A glycine, offering backbone where its neighbours offer side chains, marks the binding site on the target, an mRNA interferase from Sulfurimonas sediminis. It lies in a strand, in a site that also takes in a second strand and hydrophobic helical residues.

Target sequence: MMYKRGEIILVNLNPQKNNEAGKIRPCVVISSTEVNEILELLTVLPCTTNLLGEGLFRVFLPTREKLEKDCEVMVEQIRGISYKRVLGSLGITSTQELQKIEQGLKALLEL

Starting design, an 89-residue minibinder: SKKEEEREKKKEELRKIKKKVSALYEEKEELTPEEAEAILREAAELLREAGFKIKDIPFKFRPGIEIGDPFSFVEFYLTILVSQALASN

Backbone model:
Amino acid sequence: MMYKRGEIILVNLNPQKNNEAGKIRPCVVISSTEVNEILELLTVLPCTTNLLGEGLFRVFLPTREKLEKDCEVMVEQIRGISYKRVLGSLGITSTQELQKIEQGLKALLEL
Amino acid sequence: SKKEEEREKKKEELRKIKKKVSALYEEKEELTPEEAEAILREAAELLREAGFKIKDIPFKFRPGIEIGDPFSFVEFYLTILVSQALASN
Repeated sequence: MMYKRGEIILVNLNPQKNNEAGKIRPCVVISSTEVNEILELLTVLPCTTNLLGEGLFRVFLPTREKLEKDCEVMVEQIRGISYKRVLGSLGITSTQELQKIEQGLKALLEL
Repeated sequence: SKKEEEREKKKEELRKIKKKVSALYEEKEELTPEEAEAILREAAELLREAGFKIKDIPFKFRPGIEIGDPFSFVEFYLTILVSQALASN
């Protein structure tokens, strides 16, 4: 199964950990398709339905395809995950949405 | 085509390196931050020995980035390193 940069996927995030509860969240894939295929790993940004408004690290995603609620991408919550945590695809970000995400990533990571 | 063959050869080399790096941690139940950093330094060294040009990245846990455990930390930075390797000429 191949996941593309910009794809919105449903992910089972960290169901284990000291005192961390597992969460199933939409996530945006930000690692490139070629990297994903080579490593069978993804770098993703989780989304939340707790809407606080857009900002450098918060990108609004309205509903689409199988993404049934408006949400915001949390750029500062960047994570690496195994393909094994993916439960399905929910849709894809627009070019404009991905550009906003990229601006946040550059600022966060000082790239 | 010649360009396609060179790209596939590059990907094959990266898969070999990924296999070596994965072997360093995939059977472990736990990693310390120090072990995770050492695995990433080894991955960077393997990439450079194979001729890939990658930037020097300080592999350290950062409070503002939610890389929740050493395994996730390794996996995140591996995507960064391989992305750089694919972009190098």

The binder's third helix runs from that glycine, target G80, across target L41 and T43 to V35, I38 and L39. Its first helix lies along target E34 to L39, and a binder loop approaches target Q77. All structures and outcomes here are computed predictions, and no binding has been measured. Each variant is made from, and compared with, the incumbent, the best design so far.

## Variant 1: I65V

Binder I65, in the loop, grazes target E76 and I78. The I65V variant is predicted to bind about as well as the starting design, which remains the incumbent. Valine brushes target L108 instead, suggesting that one marginal contact simply replaces another.

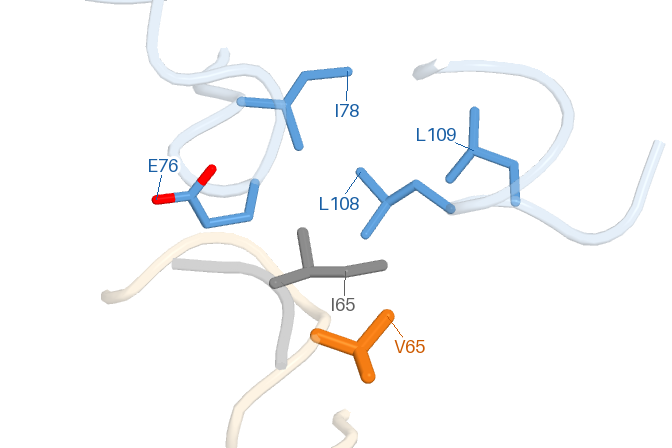
I65V near target E76, I78, L108 and L109, with the old side chain gray, the new one orange and target residues blue. In every panel, a dashed line is a polar contact in that particular model; the text goes by what most predictions agree on, which may be fewer bonds.

## Variant 2: E75I

Binder E75, in the third helix, rests against target L41 and G80. With E75I installed, the design is predicted to be a far superior binder, and it becomes the incumbent. Isoleucine keeps these contacts and adds target I81, while the backbone of binder G68 gains hydrogen bonds to target N18 and E20. Burying a carboxylate against leucine and glycine is probably costly, whereas a branched hydrocarbon suits that surface.

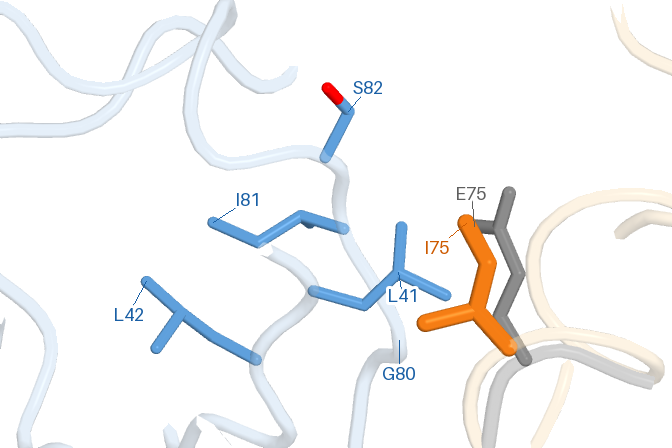
E75I beside target L41, L42, G80 and I81.

## Variant 3: T79Q

Binder T79, a helical turn further on, touches target S31, V35 and L39 and hydrogen-bonds to target T43. As for T79Q, modelled binding is much like the incumbent's, and the substitution is not kept. Glutamine adds hydrogen bonds to target S31, N36 and the L41 backbone, but binder F76 loses contact with target I78. Such losses, or the cost of burying an amide, may offset the gains.

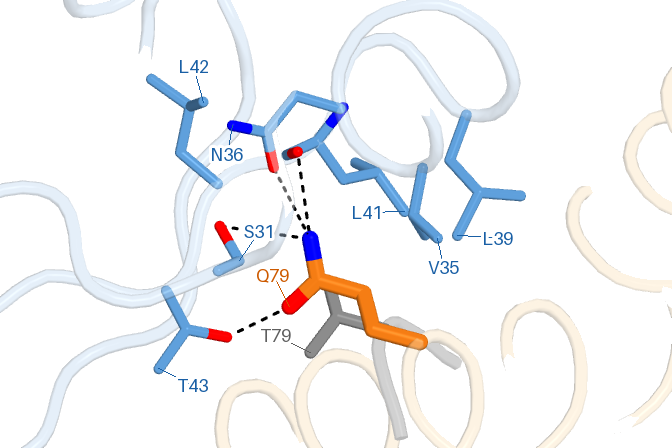
T79Q among target S31, V35, N36, L39, L41 and T43.

## Variant 4: E66G

Binder E66, in the loop, lightly touches target E76, Q77, I78 and L108. After E66G, the binder is expected to bind as before, so the incumbent stands. Glycine forms a backbone-to-backbone hydrogen bond with target E76, and the glutamate side chain appears dispensable. The hydrogen bonds from binder G68 disappear without net penalty, so they may matter little.

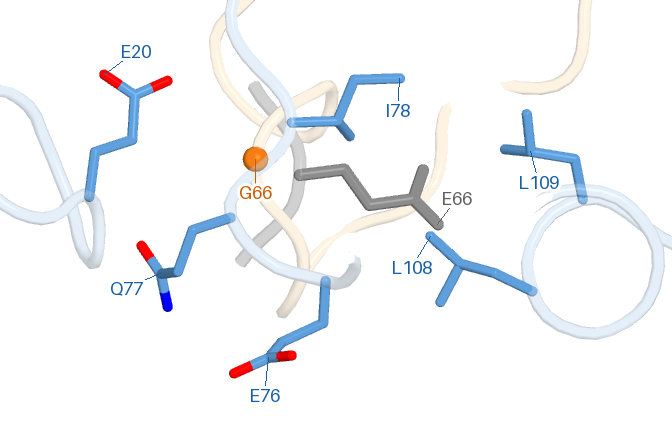
E66G near target E76, Q77, I78 and L108.

## Variant 5: Y25I and L78R

Binder Y25, in the first helix, skims target L41, and binder L78, in the third, skims target L39 and L41. Applied to the incumbent, Y25I with L78R is predicted to disfavor binding. The isoleucine makes no steady contact, and the arginine lies against target L39, which binder T79 no longer touches. A charge beside this hydrophobic patch may be unwelcome, although neither substitution is tested alone.

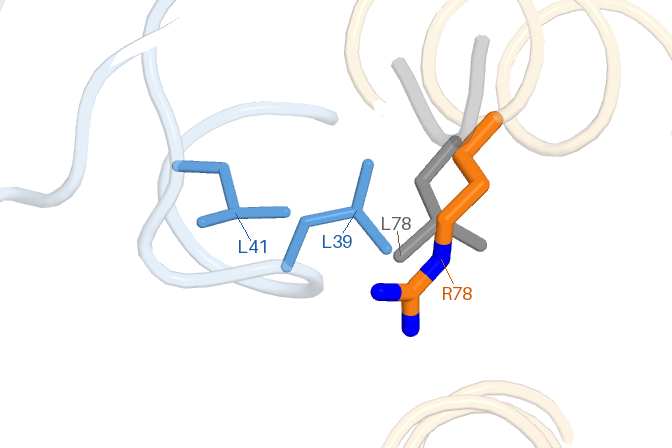
L78R beside target L39 and L41.

## Variant 6: S72N

Binder S72, in the third helix, hydrogen-bonds to the backbone of target G80. Swapped into the incumbent, S72N severely impairs predicted binding. Asparagine bonds to the backbone of target I78 instead and leans on target R79. Polarity alone seems insufficient: the short serine hydroxyl probably has just the reach needed where the helix meets the strand.

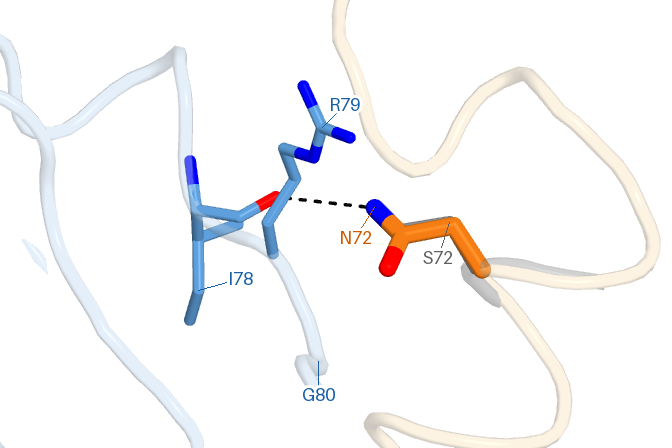
S72N with target I78, R79 and G80, the old binder laid onto the new pose.

## Variant 7: I67R

Binder I67, in the loop, makes glancing contact with target E20 and I78. The I67R variant is predicted to bind less avidly than the incumbent. Arginine settles against target E20 without forming a salt bridge and leaves target I78. The loop may be giving up a small hydrophobic contact for an uncompensated charge.

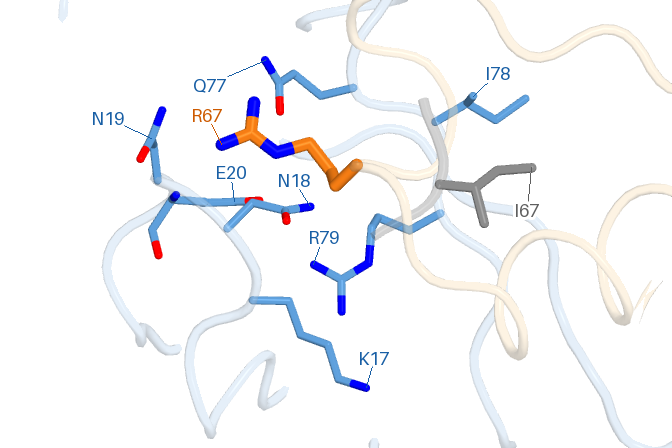
I67R near target N18, E20, I78 and R79.

## Variant 8: G64R and I67V

In the binder's loop, G64 has no steady partner, while I67 grazes target E20 and I78. With G64R and I67V installed, the design is predicted to be an inferior binder. Neither new side chain holds a contact with the target. Lost glycine flexibility or the shorter reach of valine could be responsible, but the contacts do not settle it.

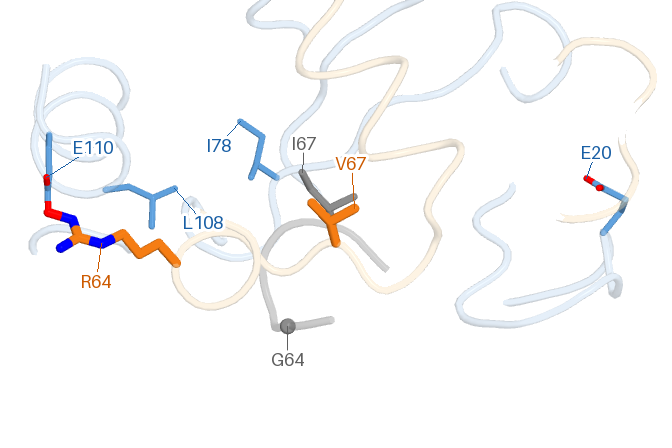
I67V and G64R with target E20, I78, L108 and E110.

## Variant 9: L14W and T79L

Binder L14, in the first helix, sits against target I38. Binder T79 touches target S31, V35 and L39 and hydrogen-bonds to target T43. For L14W with T79L, modelled binding is far looser. Tryptophan additionally reaches target L39 and leucine target L42, but the bond to T43 is gone and binder I75 loses target I81. Crowding or a buried, unpaired target hydroxyl may outweigh the added packing, and either substitution could be the cause.

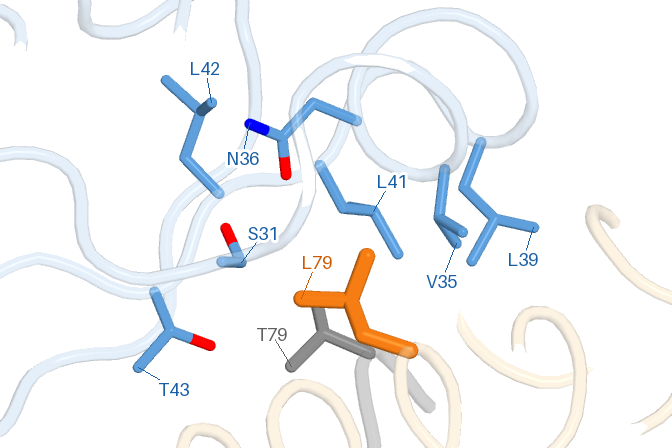
T79L among target S31, V35, L39, L42 and T43.

## Variant 10: R7F and E66S

Binder R7, in the first helix, forms a salt bridge with target E34, and binder E66 brushes target E76 to I78 and L108. After R7F and E66S, the binder is expected to bind more loosely. Phenylalanine scarcely reaches target E34, and serine has no steady contact. Since E66G is tolerated, the lost salt bridge is the more plausible explanation, though it is not isolated here.

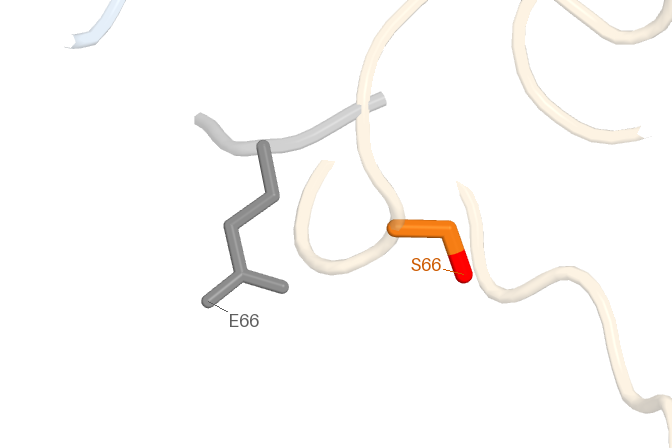
E66S, with the old binder laid onto the new pose and no target residue close enough to draw.

## Variant 11: K18E and I75N

Binder K18, in the first helix, lies against target L39, and binder I75 against target L41, G80 and I81. Applied to the incumbent, K18E with I75N strongly disfavors binding in the prediction. The binder cannot be placed reliably, so there are no new contacts to interpret. A penalty for polarity at binder position 75 would agree with variant 2, but the charge reversal may also contribute.

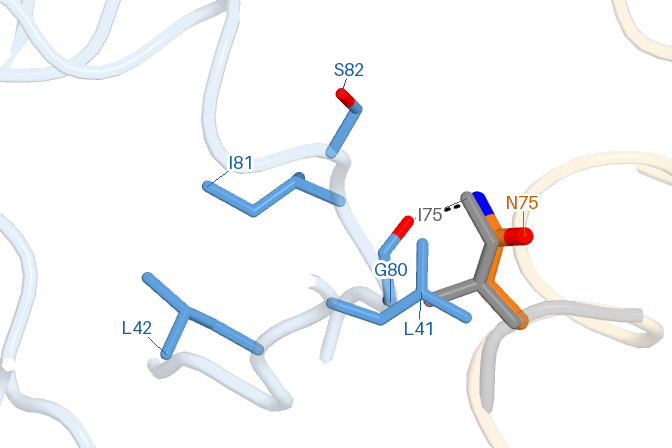
I75N with target L41, L42, G80 and I81.

## Variant 12: E66Y

Binder E66 only skims target E76, Q77, I78 and L108. Swapped into the incumbent, E66Y leaves predicted binding essentially unaltered and is not carried forward. Tyrosine rests on target L108 to no evident advantage. With glutamate, glycine and tyrosine faring alike, this position seems peripheral.

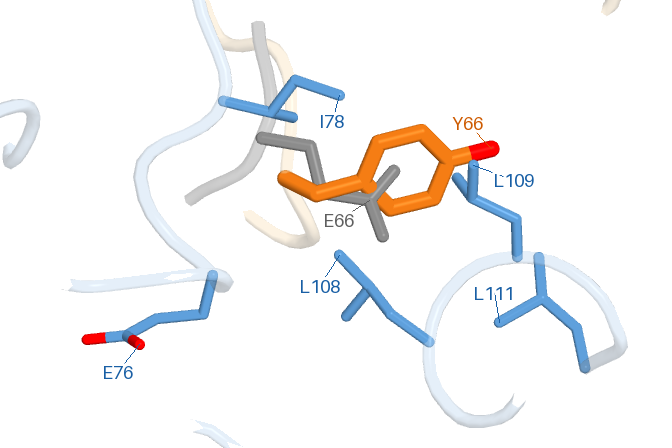
E66Y near target E76, I78, L108 and L109.

## Variant 13: K18L and D69Y

Binder K18 contacts target L39, and binder D69, in the loop, contacts target K17. The variant carrying K18L and D69Y is expected to bind much less avidly than the incumbent. Leucine retains target L39, while tyrosine lies against target R79 and hydrogen-bonds to it. Removing a negative charge near target K17 and R79 may be costly, although the effect of K18L cannot be separated.

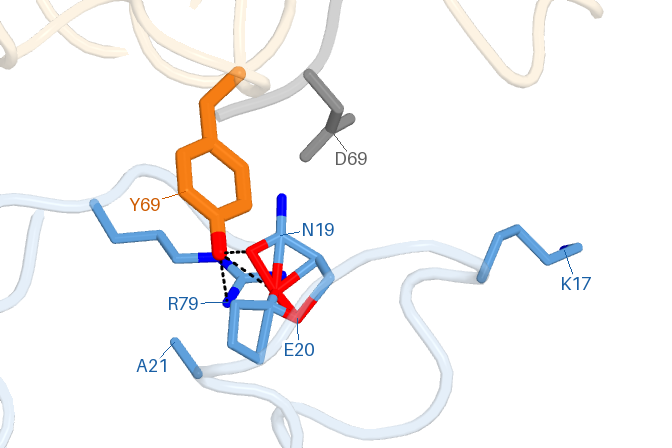
D69Y near target K17, E20 and R79.

## Variant 14: K11E and F76L

Binder K11, in the first helix, forms a salt bridge with target E34 and touches target I38. Binder F76, in the third, covers target T43 and I78. With K11E and F76L installed, the design is predicted to be a far inferior binder. Glutamate puts a like charge beside target E34, and leucine touches target I78 and L109 but no longer T43. Repulsion and reduced packing may both contribute.

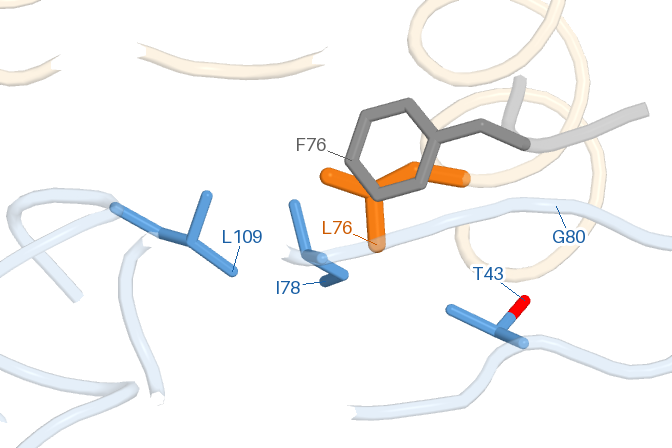
F76L among target T43, I78, G80 and L109.

## Variant 15: S72K

Binder S72 supplies the hydrogen bond to the target G80 backbone. In the case of S72K, computed binding is much looser. That bond is lost, lysine comes close to the likewise positive target R79, and the binder shifts position. A new salt bridge between binder R62 and target E110 apparently cannot make up for a long, charged residue at this close approach.

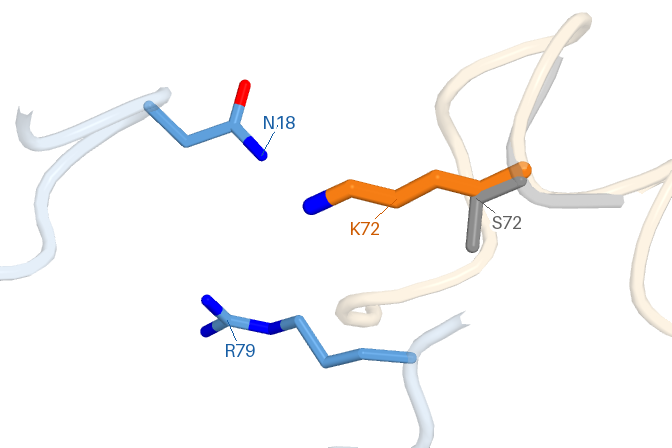
S72K with target N18 and R79, the old binder laid onto the new pose.

## Variant 16: S72Y and V82F

In the binder's third helix, S72 bonds to target G80, and V82 nestles among target V35, I38 and L39. After S72Y and V82F, the binder is expected to bind far more loosely. Tyrosine merely grazes target L13, G80 and R85, without the hydrogen bond, and phenylalanine keeps target I38 and L39 but loses V35. Either ring may be too bulky for its place.

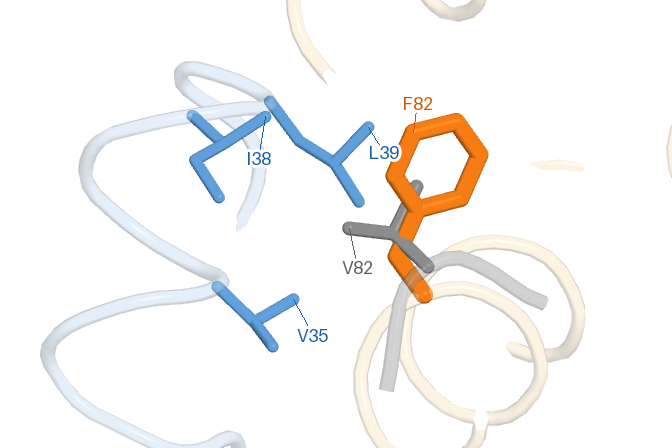
V82F beside target V35, I38 and L39.

## Variant 17: K11L

Binder K11 lies along target E34 and I38, pairing its charge with the glutamate. Applied to the incumbent, K11L is predicted to disfavor binding. Leucine preserves the contact with target I38 but gives up target E34. This single substitution suggests that the lysine's charge contributes something that hydrocarbon packing cannot replace.

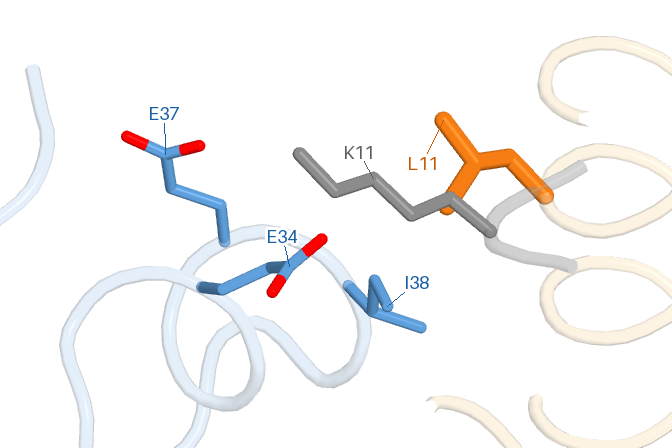
K11L beside target E34, E37 and I38.

## Variant 18: D69W

Binder D69 sits against target K17. Swapped into the incumbent, D69W impairs modelled binding. Tryptophan lies against target R85 instead. As in variant 13, a small acidic residue may suit these basic surroundings better than a large aromatic one.

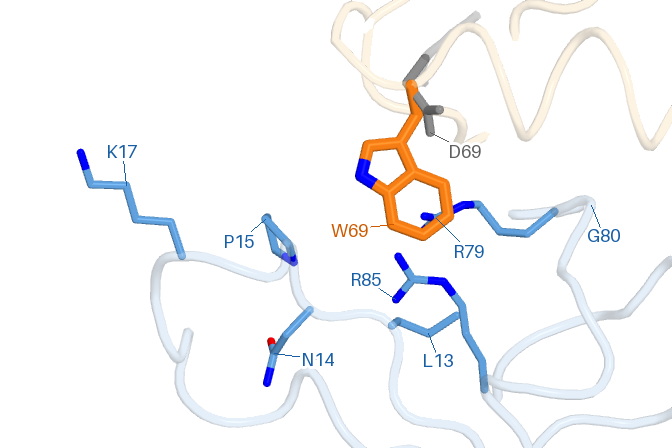
D69W near target K17, R79, G80 and R85.

## Variant 19: T79Q and V82A

Binder T79 bonds to target T43 and touches target S31, V35 and L39, while binder V82, a turn away, contacts target V35, I38 and L39. The variant carrying T79Q and V82A is predicted to bind more avidly than the incumbent, and replaces it. Glutamine hydrogen-bonds to target S31, N36 and T43 and to the backbone of L41 and T43, and lies against target V35, L39 and L42. Alanine touches only target L39. Because T79Q alone is neutral, the smaller neighbour may let glutamine seat more fully, although V82A is never tested by itself.

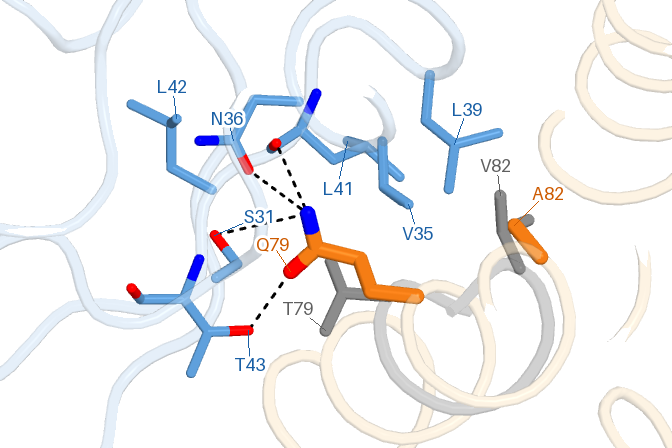
T79Q and V82A among target S31, V35, N36, L39, L41, L42 and T43.

## The final design

The best design overall carries E75I, T79Q and V82A. It is predicted to bind far better than the starting design, through a confidently modelled interface.

Final sequence: SKKEEEREKKKEELRKIKKKVSALYEEKEELTPEEAEAILREAAELLREAGFKIKDIPFKFRPGIEIGDPFSFVIFYLQILASQALASN

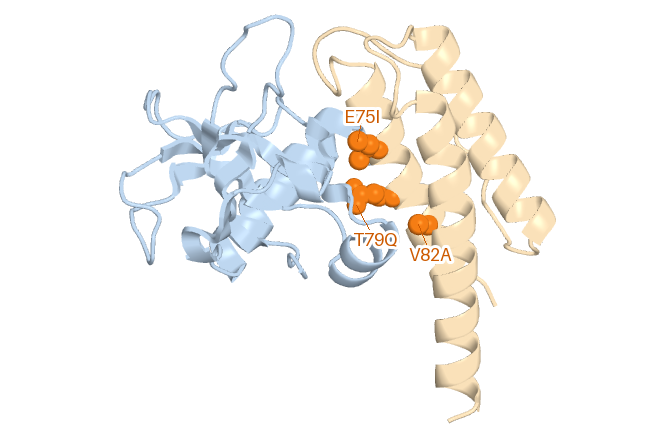
The whole final complex, with the target pale blue, the binder pale orange and the side chains that differ from the start as orange spheres.

## What the target asks of a binder

The predictions favor a third helix that combines hydrophobic packing with well-placed hydrogen bonds. The clearest preferences are isoleucine at binder position 75, against target L41, G80 and I81, and serine at 72, bonded to the target G80 backbone. Binder position 79 appears to need a polar side chain that reaches target T43, with glutamine doing best when alanine occupies 82. Binder F76 covers target T43 and L109, though its contribution is not isolated.

Around this core, the predictions favor complementary charges: binder K11, and probably R7, opposite target E34, and binder D69 in the basic patch, where it finally pairs with target R79. Binder L14, R15, K18 and L86 together cover target I38 and L39. In the loop, isoleucine is preferred at 67, whereas 65 and 66 tolerate the single substitutions tried.

The predictions argue against larger residues at binder position 72, polar ones at 75, aromatics at 69, arginine at 67 and loss of the positive charge at 11. Paired substitutions also caution, less directly, against extra bulk at 14 or 82, arginine at 78 and leucine at 79.